Scientist: What surface does this nanobody cover? The target is a DUF3783 domain-containing protein from Spirochaetales, possibly just one domain of it, and both chains are numbered sequentially.

Target: MNNPVIVMHGFTHEQMISIMRAAKAAAKEAGVDPLSIAFSSSTPTNMEWKLKDLIAEVREEHEYMKKNPPNGGRVV

Starting nanobody: EVQLLESGGGLVQAGDSLRLSCAASGRATSEYSMGWFRQAPGKEREFVAAIDWSGGSTYYADSVKGRFTISRDNAKNTVYLQMNSLKPEDTAIYYCAARSENRVYDFYDPDGYPYWGQGTQVTVSS

In silico complex, binder last:
Amino acid sequence: MNNPVIVMHGFTHEQMISIMRAAKAAAKEAGVDPLSIAFSSSTPTNMEWKLKDLIAEVREEHEYMKKNPPNGGRVV
Amino acid sequence: EVQLLESGGGLVQAGDSLRLSCAASGRATSEYSMGWFRQAPGKEREFVAAIDWSGGSTYYADSVKGRFTISRDNAKNTVYLQMNSLKPEDTAIYYCAARSENRVYDFYDPDGYPYWGQGTQVTVSS
Repeated sequence: MNNPVIVMHGFTHEQMISIMRAAKAAAKEAGVDPLSIAFSSSTPTNMEWKLKDLIAEVREEHEYMKKNPPNGGRVV
Repeated sequence: EVQLLESGGGLVQAGDSLRLSCAASGRATSEYSMGWFRQAPGKEREFVAAIDWSGGSTYYADSVKGRFTISRDNAKNTVYLQMNSLKPEDTAIYYCAARSENRVYDFYDPDGYPYWGQGTQVTVSS
């Protein structure tokens, strides 16, 4: 699976959330599943990584979430 | 993967304090933004508090501001929720949640957190 990744650098947390919401809305208009997009932020740690490693890590966690969705707190 | 285990729940009286703990294993808490959510019977899971990976930014639901404090101790690999001035409305199962530092999510949205604990019951009687 080659889910798209958007990497943000230089934004505050609130700005990143706002941009993420706008990007999901635009993706929906463009025929892209908004839930397929993995959003990433630079950190002091990952700034030291090769870009391919950051993309791979972000994709891996995204796929984990798709396979293990939250139950909305429902008790089974 | 990170595994999360909540503890510290129990039965208390209105006005009491409790401290919940969320112990992480498999990965260090310094690699994750952490959140607390709660769910009362018959209600949707709701956001309570979050702390970013740096520990410098904390976020709270309006209903708990001034009463609850989220914190973490990276040396103990544990995140805490200090709950003061508890009310019967705070009665719920409290869940700890985590997401990696490399991903951006709306911290209010439980769908943005891939990793969850099993929950700990907090009951506040009047």

Colleague: It covers a strand at target F39 to S41, the neighboring helices and loops, and a helical face running from E57 to M65. CDR3 supplies most of the contacts. Binder V104 pairs its backbone with target F39 and nestles against M8 and M16, while binder R27 and D106 form salt bridges with target E57 and R21. All the structures and binding outcomes here come from computation, not measurement.

Scientist: What does R99H+S100K+F107N do in CDR3?

Colleague: Predicted affinity is lower, and the mutant cannot be placed reliably on the target. In the parent sequence, binder S100 hydrogen bonds to target E61, F107 rests against target H13, and R99 only grazes both. Lysine may fit poorly in the serine's place, but the three mutations can't be separated.

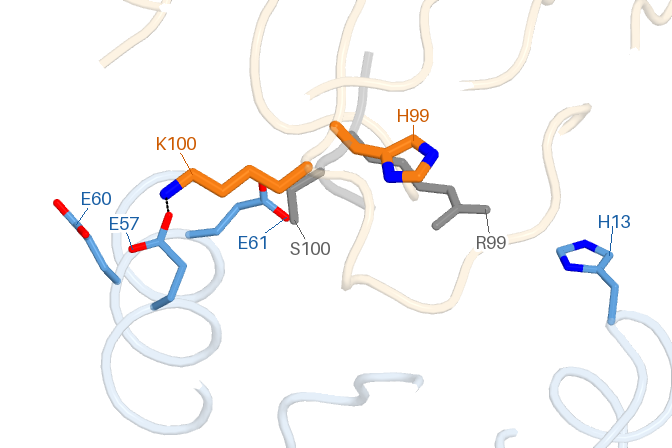
S100K and R99H near target H13, E57, E60 and E61, with old side chains in gray, new ones in orange and target residues in blue. These views use one predicted model apiece and draw its polar contacts as dashes; only those that persist from model to model count as bonds in the text.

Scientist: And R103L+P110E+D111N, in the same loop?

Colleague: Predicted affinity is much higher, so this becomes the parent sequence. Binder R103 had a salt bridge to target E61 and a hydrogen bond to H62; leucine instead lies against E61 and M65, whose nonpolar side chain plausibly suits it. Binder E110 meets target P70 more fully than proline did, N111 stays peripheral, and binder E101 gains a hydrogen bond to target T43. The credit belongs to the set.

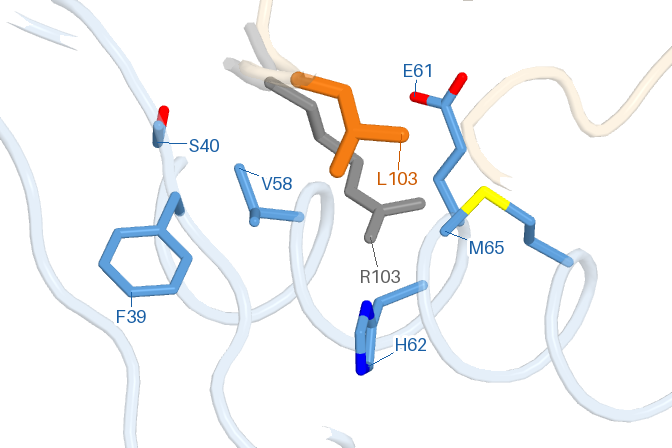
R103L among target V58, E61, H62 and M65.

Scientist: How does Y105V fare?

Colleague: It lowers predicted affinity. Valine still reaches target M65, as tyrosine did, but binder S100 loses its backbone hydrogen bond to target E61 and binder E101 leaves target T43. The larger ring may help hold CDR3 in position.

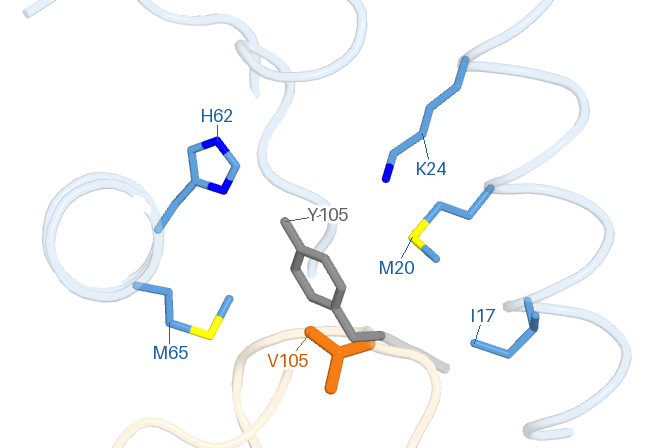
Y105V with target M20, H62 and M65.

Scientist: What about P114A, toward the end of CDR3?

Colleague: Predicted affinity is lower. The proline sits against target E61, Y64 and M65, whereas alanine keeps only M65. Binder S100 also loses its bonds to E61, and binder E101 ends up near that like charge. Proline probably provides both a nonpolar surface and a stiff backbone.

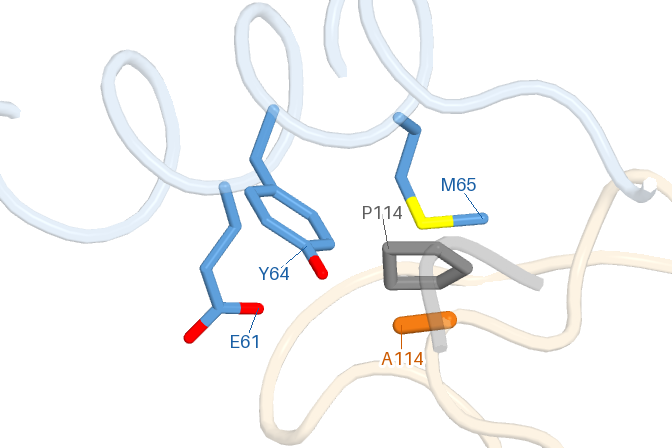
P114A beside target E61, Y64 and M65.

Scientist: Suppose it comes as R99G+E110P+P114A?

Colleague: Then predicted affinity is much lower. Binder A114 again holds only target M65, P110 merely brushes target P70, and G99 loses the arginine's faint contacts. Binder E101 approaches the acidic target residues E57 and E61. The drop exceeds that of P114A alone, suggesting that one or both of the other mutations add to the cost.

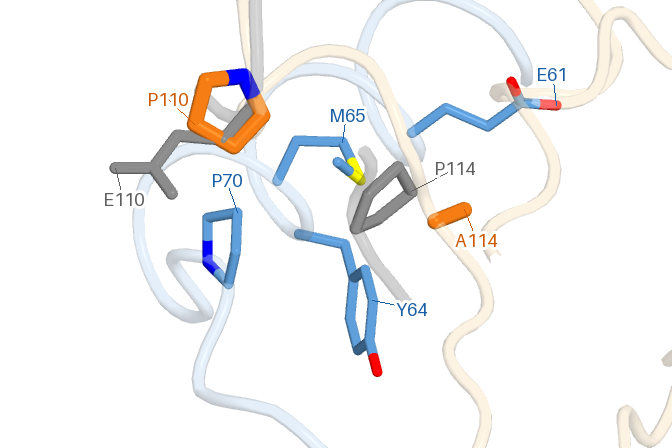
P114A and E110P with target E61, Y64, M65 and P70.

Scientist: What happens in CDR2 with D52S+S57L?

Colleague: The mutant has lower predicted affinity. Neither original residue touches the target consistently, and the new leucine only skims target H13. Binder W53 and E101 both lose contacts with target T43, so the effect may be indirect, through loop shape.

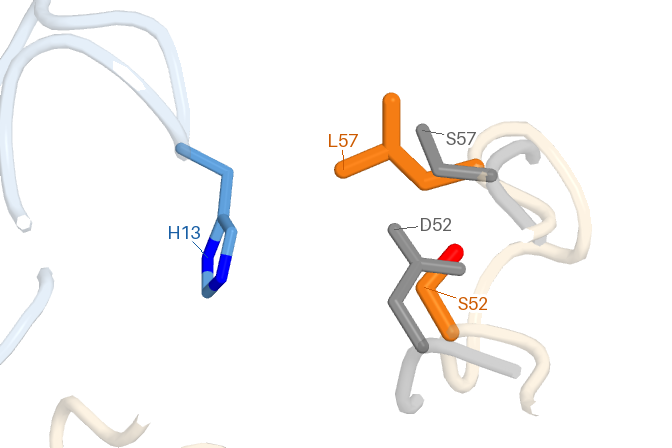
S57L and D52S near target H13.

Scientist: Back in CDR3, what does Y113E give?

Colleague: Much lower predicted affinity. The tyrosine has only a glancing contact with target M65, and glutamate an equally faint one with P70. Yet the binding pose shifts, and binder W53 leaves target T43 and P44. I infer that the tyrosine supports the binder's own structure.

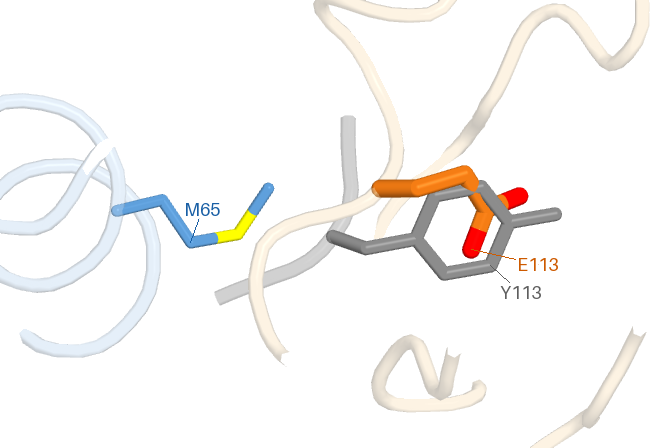
Y113E near target M65.

Scientist: And E101S+G112H+P114S?

Colleague: Predicted affinity comes out lower. Binder S101 lacks the glutamate's hydrogen bond to target T43, and S114 only brushes target Y64 and M65, where proline fitted closely. Position 112 stays marginal either way. Both shortened contacts could contribute.

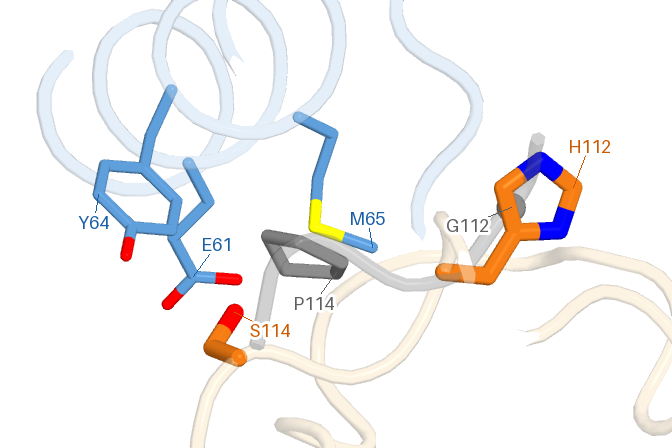
P114S and G112H with target E61, Y64 and M65.

Scientist: How about A28T+E31N in CDR1?

Colleague: Predicted affinity is higher, and both mutations join the parent sequence. Binder position 28 remains off the target, while N31 lightly touches target T45, which glutamate did not. Binder R27 gains a salt bridge to target E60. Removing a negative charge may help near this acidic helix, though neither mutation is tested alone.

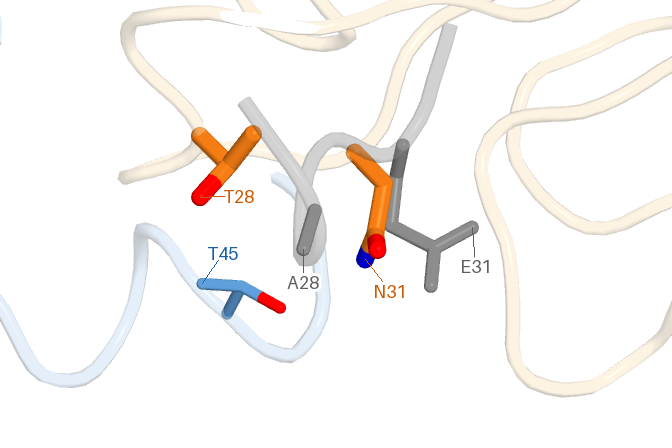
E31N and A28T near target T45.

Scientist: What comes of S100K+L103F+Y115N?

Colleague: This mutant's predicted affinity is much lower. Binder K100 trades serine's hydrogen bonds with target E61 for a salt bridge to E57, while binder R27 loses its bridges to E57 and E60. F103 adds contact with target H62, but N115 gives up tyrosine's hold on target E61 and Y64. A new salt bridge may be worth little when it replaces existing ones.

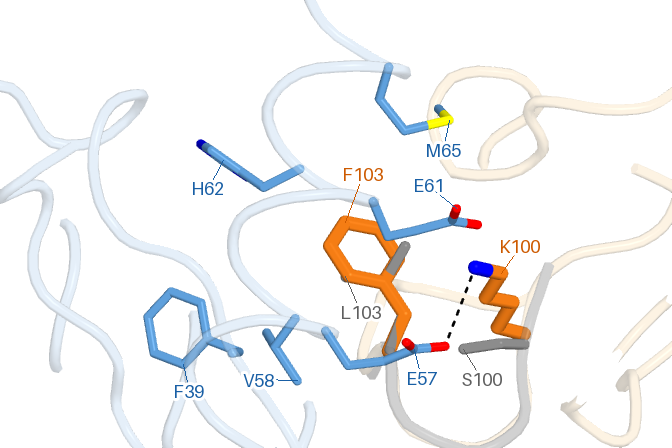
L103F and S100K with target E57, E61, H62 and M65.

Scientist: And S30I by itself, in CDR1?

Colleague: It gives higher predicted affinity and is carried forward. Serine scarcely reached target W49, whereas isoleucine lies against it. Covering the tryptophan ring with a nonpolar side chain is the likely benefit, even though binder R27 loses its bridge to target E60.

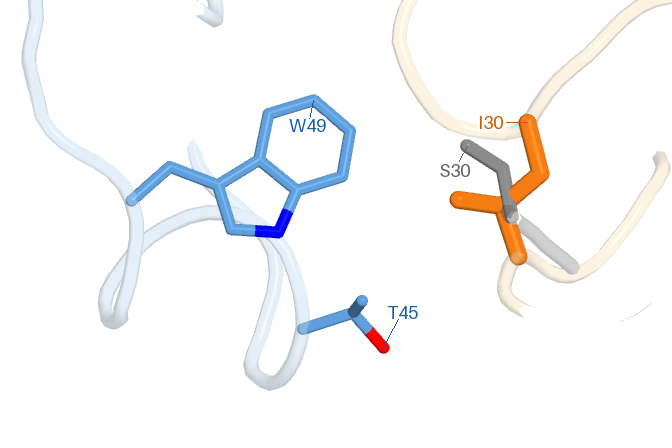
S30I beside target T45 and W49.

Scientist: What does Y59F+F107L+Y113L do?

Colleague: Predicted affinity ends up much lower. Binder F107 rested on target H13 and Y59, in CDR2, grazed it; neither replacement keeps that contact. L113 stays at the fringe of target M65, and binder L103 loses M65. An aromatic ring may suit H13 better than leucine, but losing Y113 could also explain the drop.

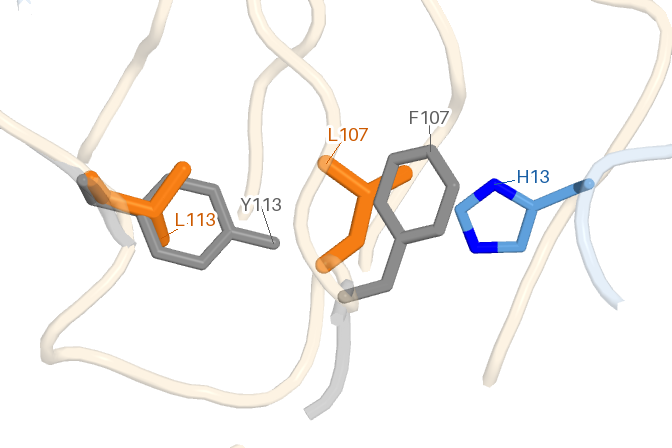
F107L and Y113L, with target H13.

Scientist: What about R27S in CDR1?

Colleague: Predicted affinity is lower. Arginine's salt bridge to target E57 disappears, and the short, neutral serine makes no lasting contact. With nothing else changing at the interface, that charge pair appears useful.

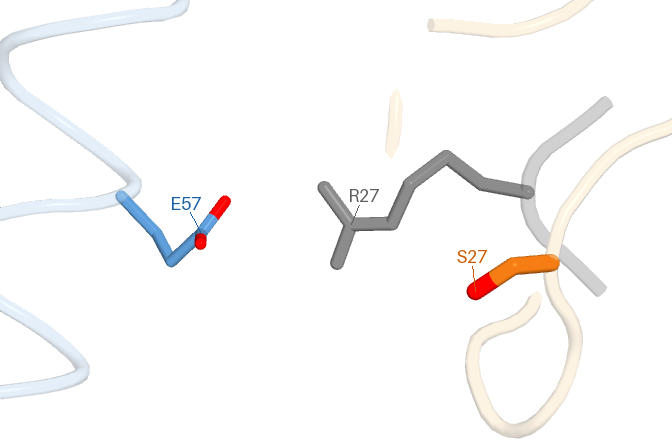
R27S near target E57.

Scientist: And S100L+E101V+Y113F in CDR3?

Colleague: Much lower predicted affinity, with no dependable model of the complex. In the parent sequence, binder S100 hydrogen bonds to target E61, and E101 by now bonds to both T43 and T45. Leucine and valine side chains cannot make such bonds, a plausible cause, though removing the hydroxyl of binder Y113 may matter too.

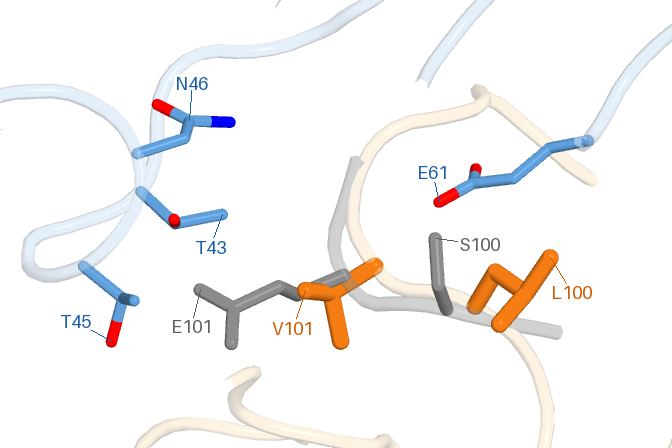
E101V and S100L with target T43, T45, N46 and E61.

Scientist: How does N31T+Y115L compare?

Colleague: Its predicted affinity is much lower. Binder position 31 touches target T45 lightly either way, but L115 loses tyrosine's contacts with target E61 and Y64. Binder R27, I30 and W53 also lose contacts. Neither asparagine nor leucine at 115 stays on that helix, so the ring's reach probably matters.

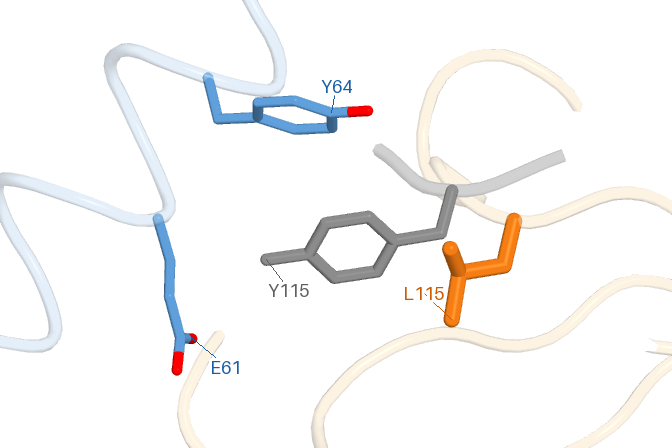
Y115L near target E61 and Y64.

Scientist: What about E110P+N111D+P114A?

Colleague: Here predicted affinity is much lower. Binder P110 has only slight contact with target P70, D111 remains peripheral, and A114 keeps target Y64 and M65 but loses E61. The first two mutations restore starting residues, hinting that E110 or N111 contributed to the earlier gain, although P114A confounds the comparison.

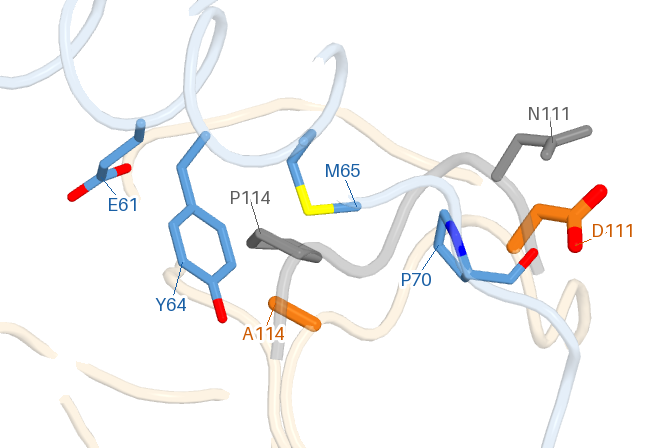
P114A and N111D with target E61, Y64, M65 and P70.

Scientist: And I30L+D106G?

Colleague: Predicted affinity is much lower than for the parent sequence. Binder L30 still lies against target W49, but G106 loses aspartate's salt bridge to target R21 and only grazes I17. Binder E101 also leaves target T45. The missing charge and a more flexible CDR3 are the likelier causes, though neither mutation is isolated.

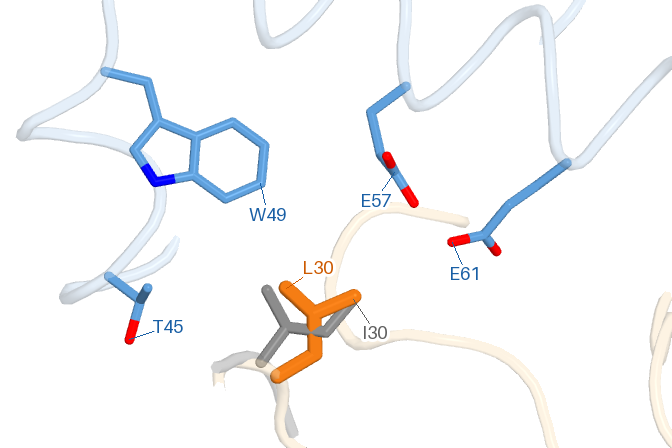
I30L with target T45, W49, E57 and E61.

Scientist: Which design is best overall?

Colleague: The one carrying A28T+S30I+E31N+R103L+P110E+D111N. Its predicted affinity is much higher than the starting nanobody's, and its interface is modelled with confidence.

Its sequence: EVQLLESGGGLVQAGDSLRLSCAASGRTTINYSMGWFRQAPGKEREFVAAIDWSGGSTYYADSVKGRFTISRDNAKNTVYLQMNSLKPEDTAIYYCAARSENLVYDFYDENGYPYWGQGTQVTVSS

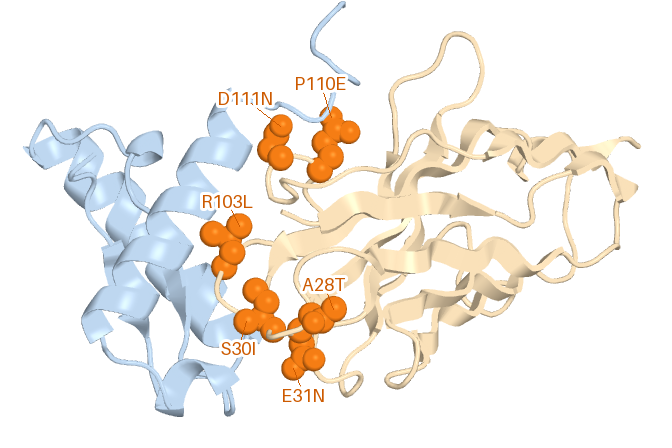
The whole final complex, with the target in pale blue, the binder in pale orange and side chains that differ from the start as orange spheres.

Scientist: So what does this target want from a binder?

Colleague: The predictions favor a CDR3 that spans the strand and the E61 helix. Binder N102 and V104 meet the strand in the starting and best designs, though neither is varied. Against the helix, the favored residues are a small hydrogen-bonding serine at binder position 100, proline at 114, and tyrosines at 105 and 115. Leucine at 103, beside target M65, is favored as part of a set with E110 and N111.

Around that core, the predictions favor nonpolar I30 against target W49, positive R27 opposite target E57, negative D106 opposite target R21, polar E101 at target T43 and T45, and aromatic F107 at target H13. The evidence for the last three comes only from combined mutations.

They disfavor bulky residues at binder position 100, so far as the combinations show, along with broken charge pairs and smaller residues at 105, 114 or 115. They also argue against replacing binder Y113, which hardly contacts the target but may hold the loop in shape.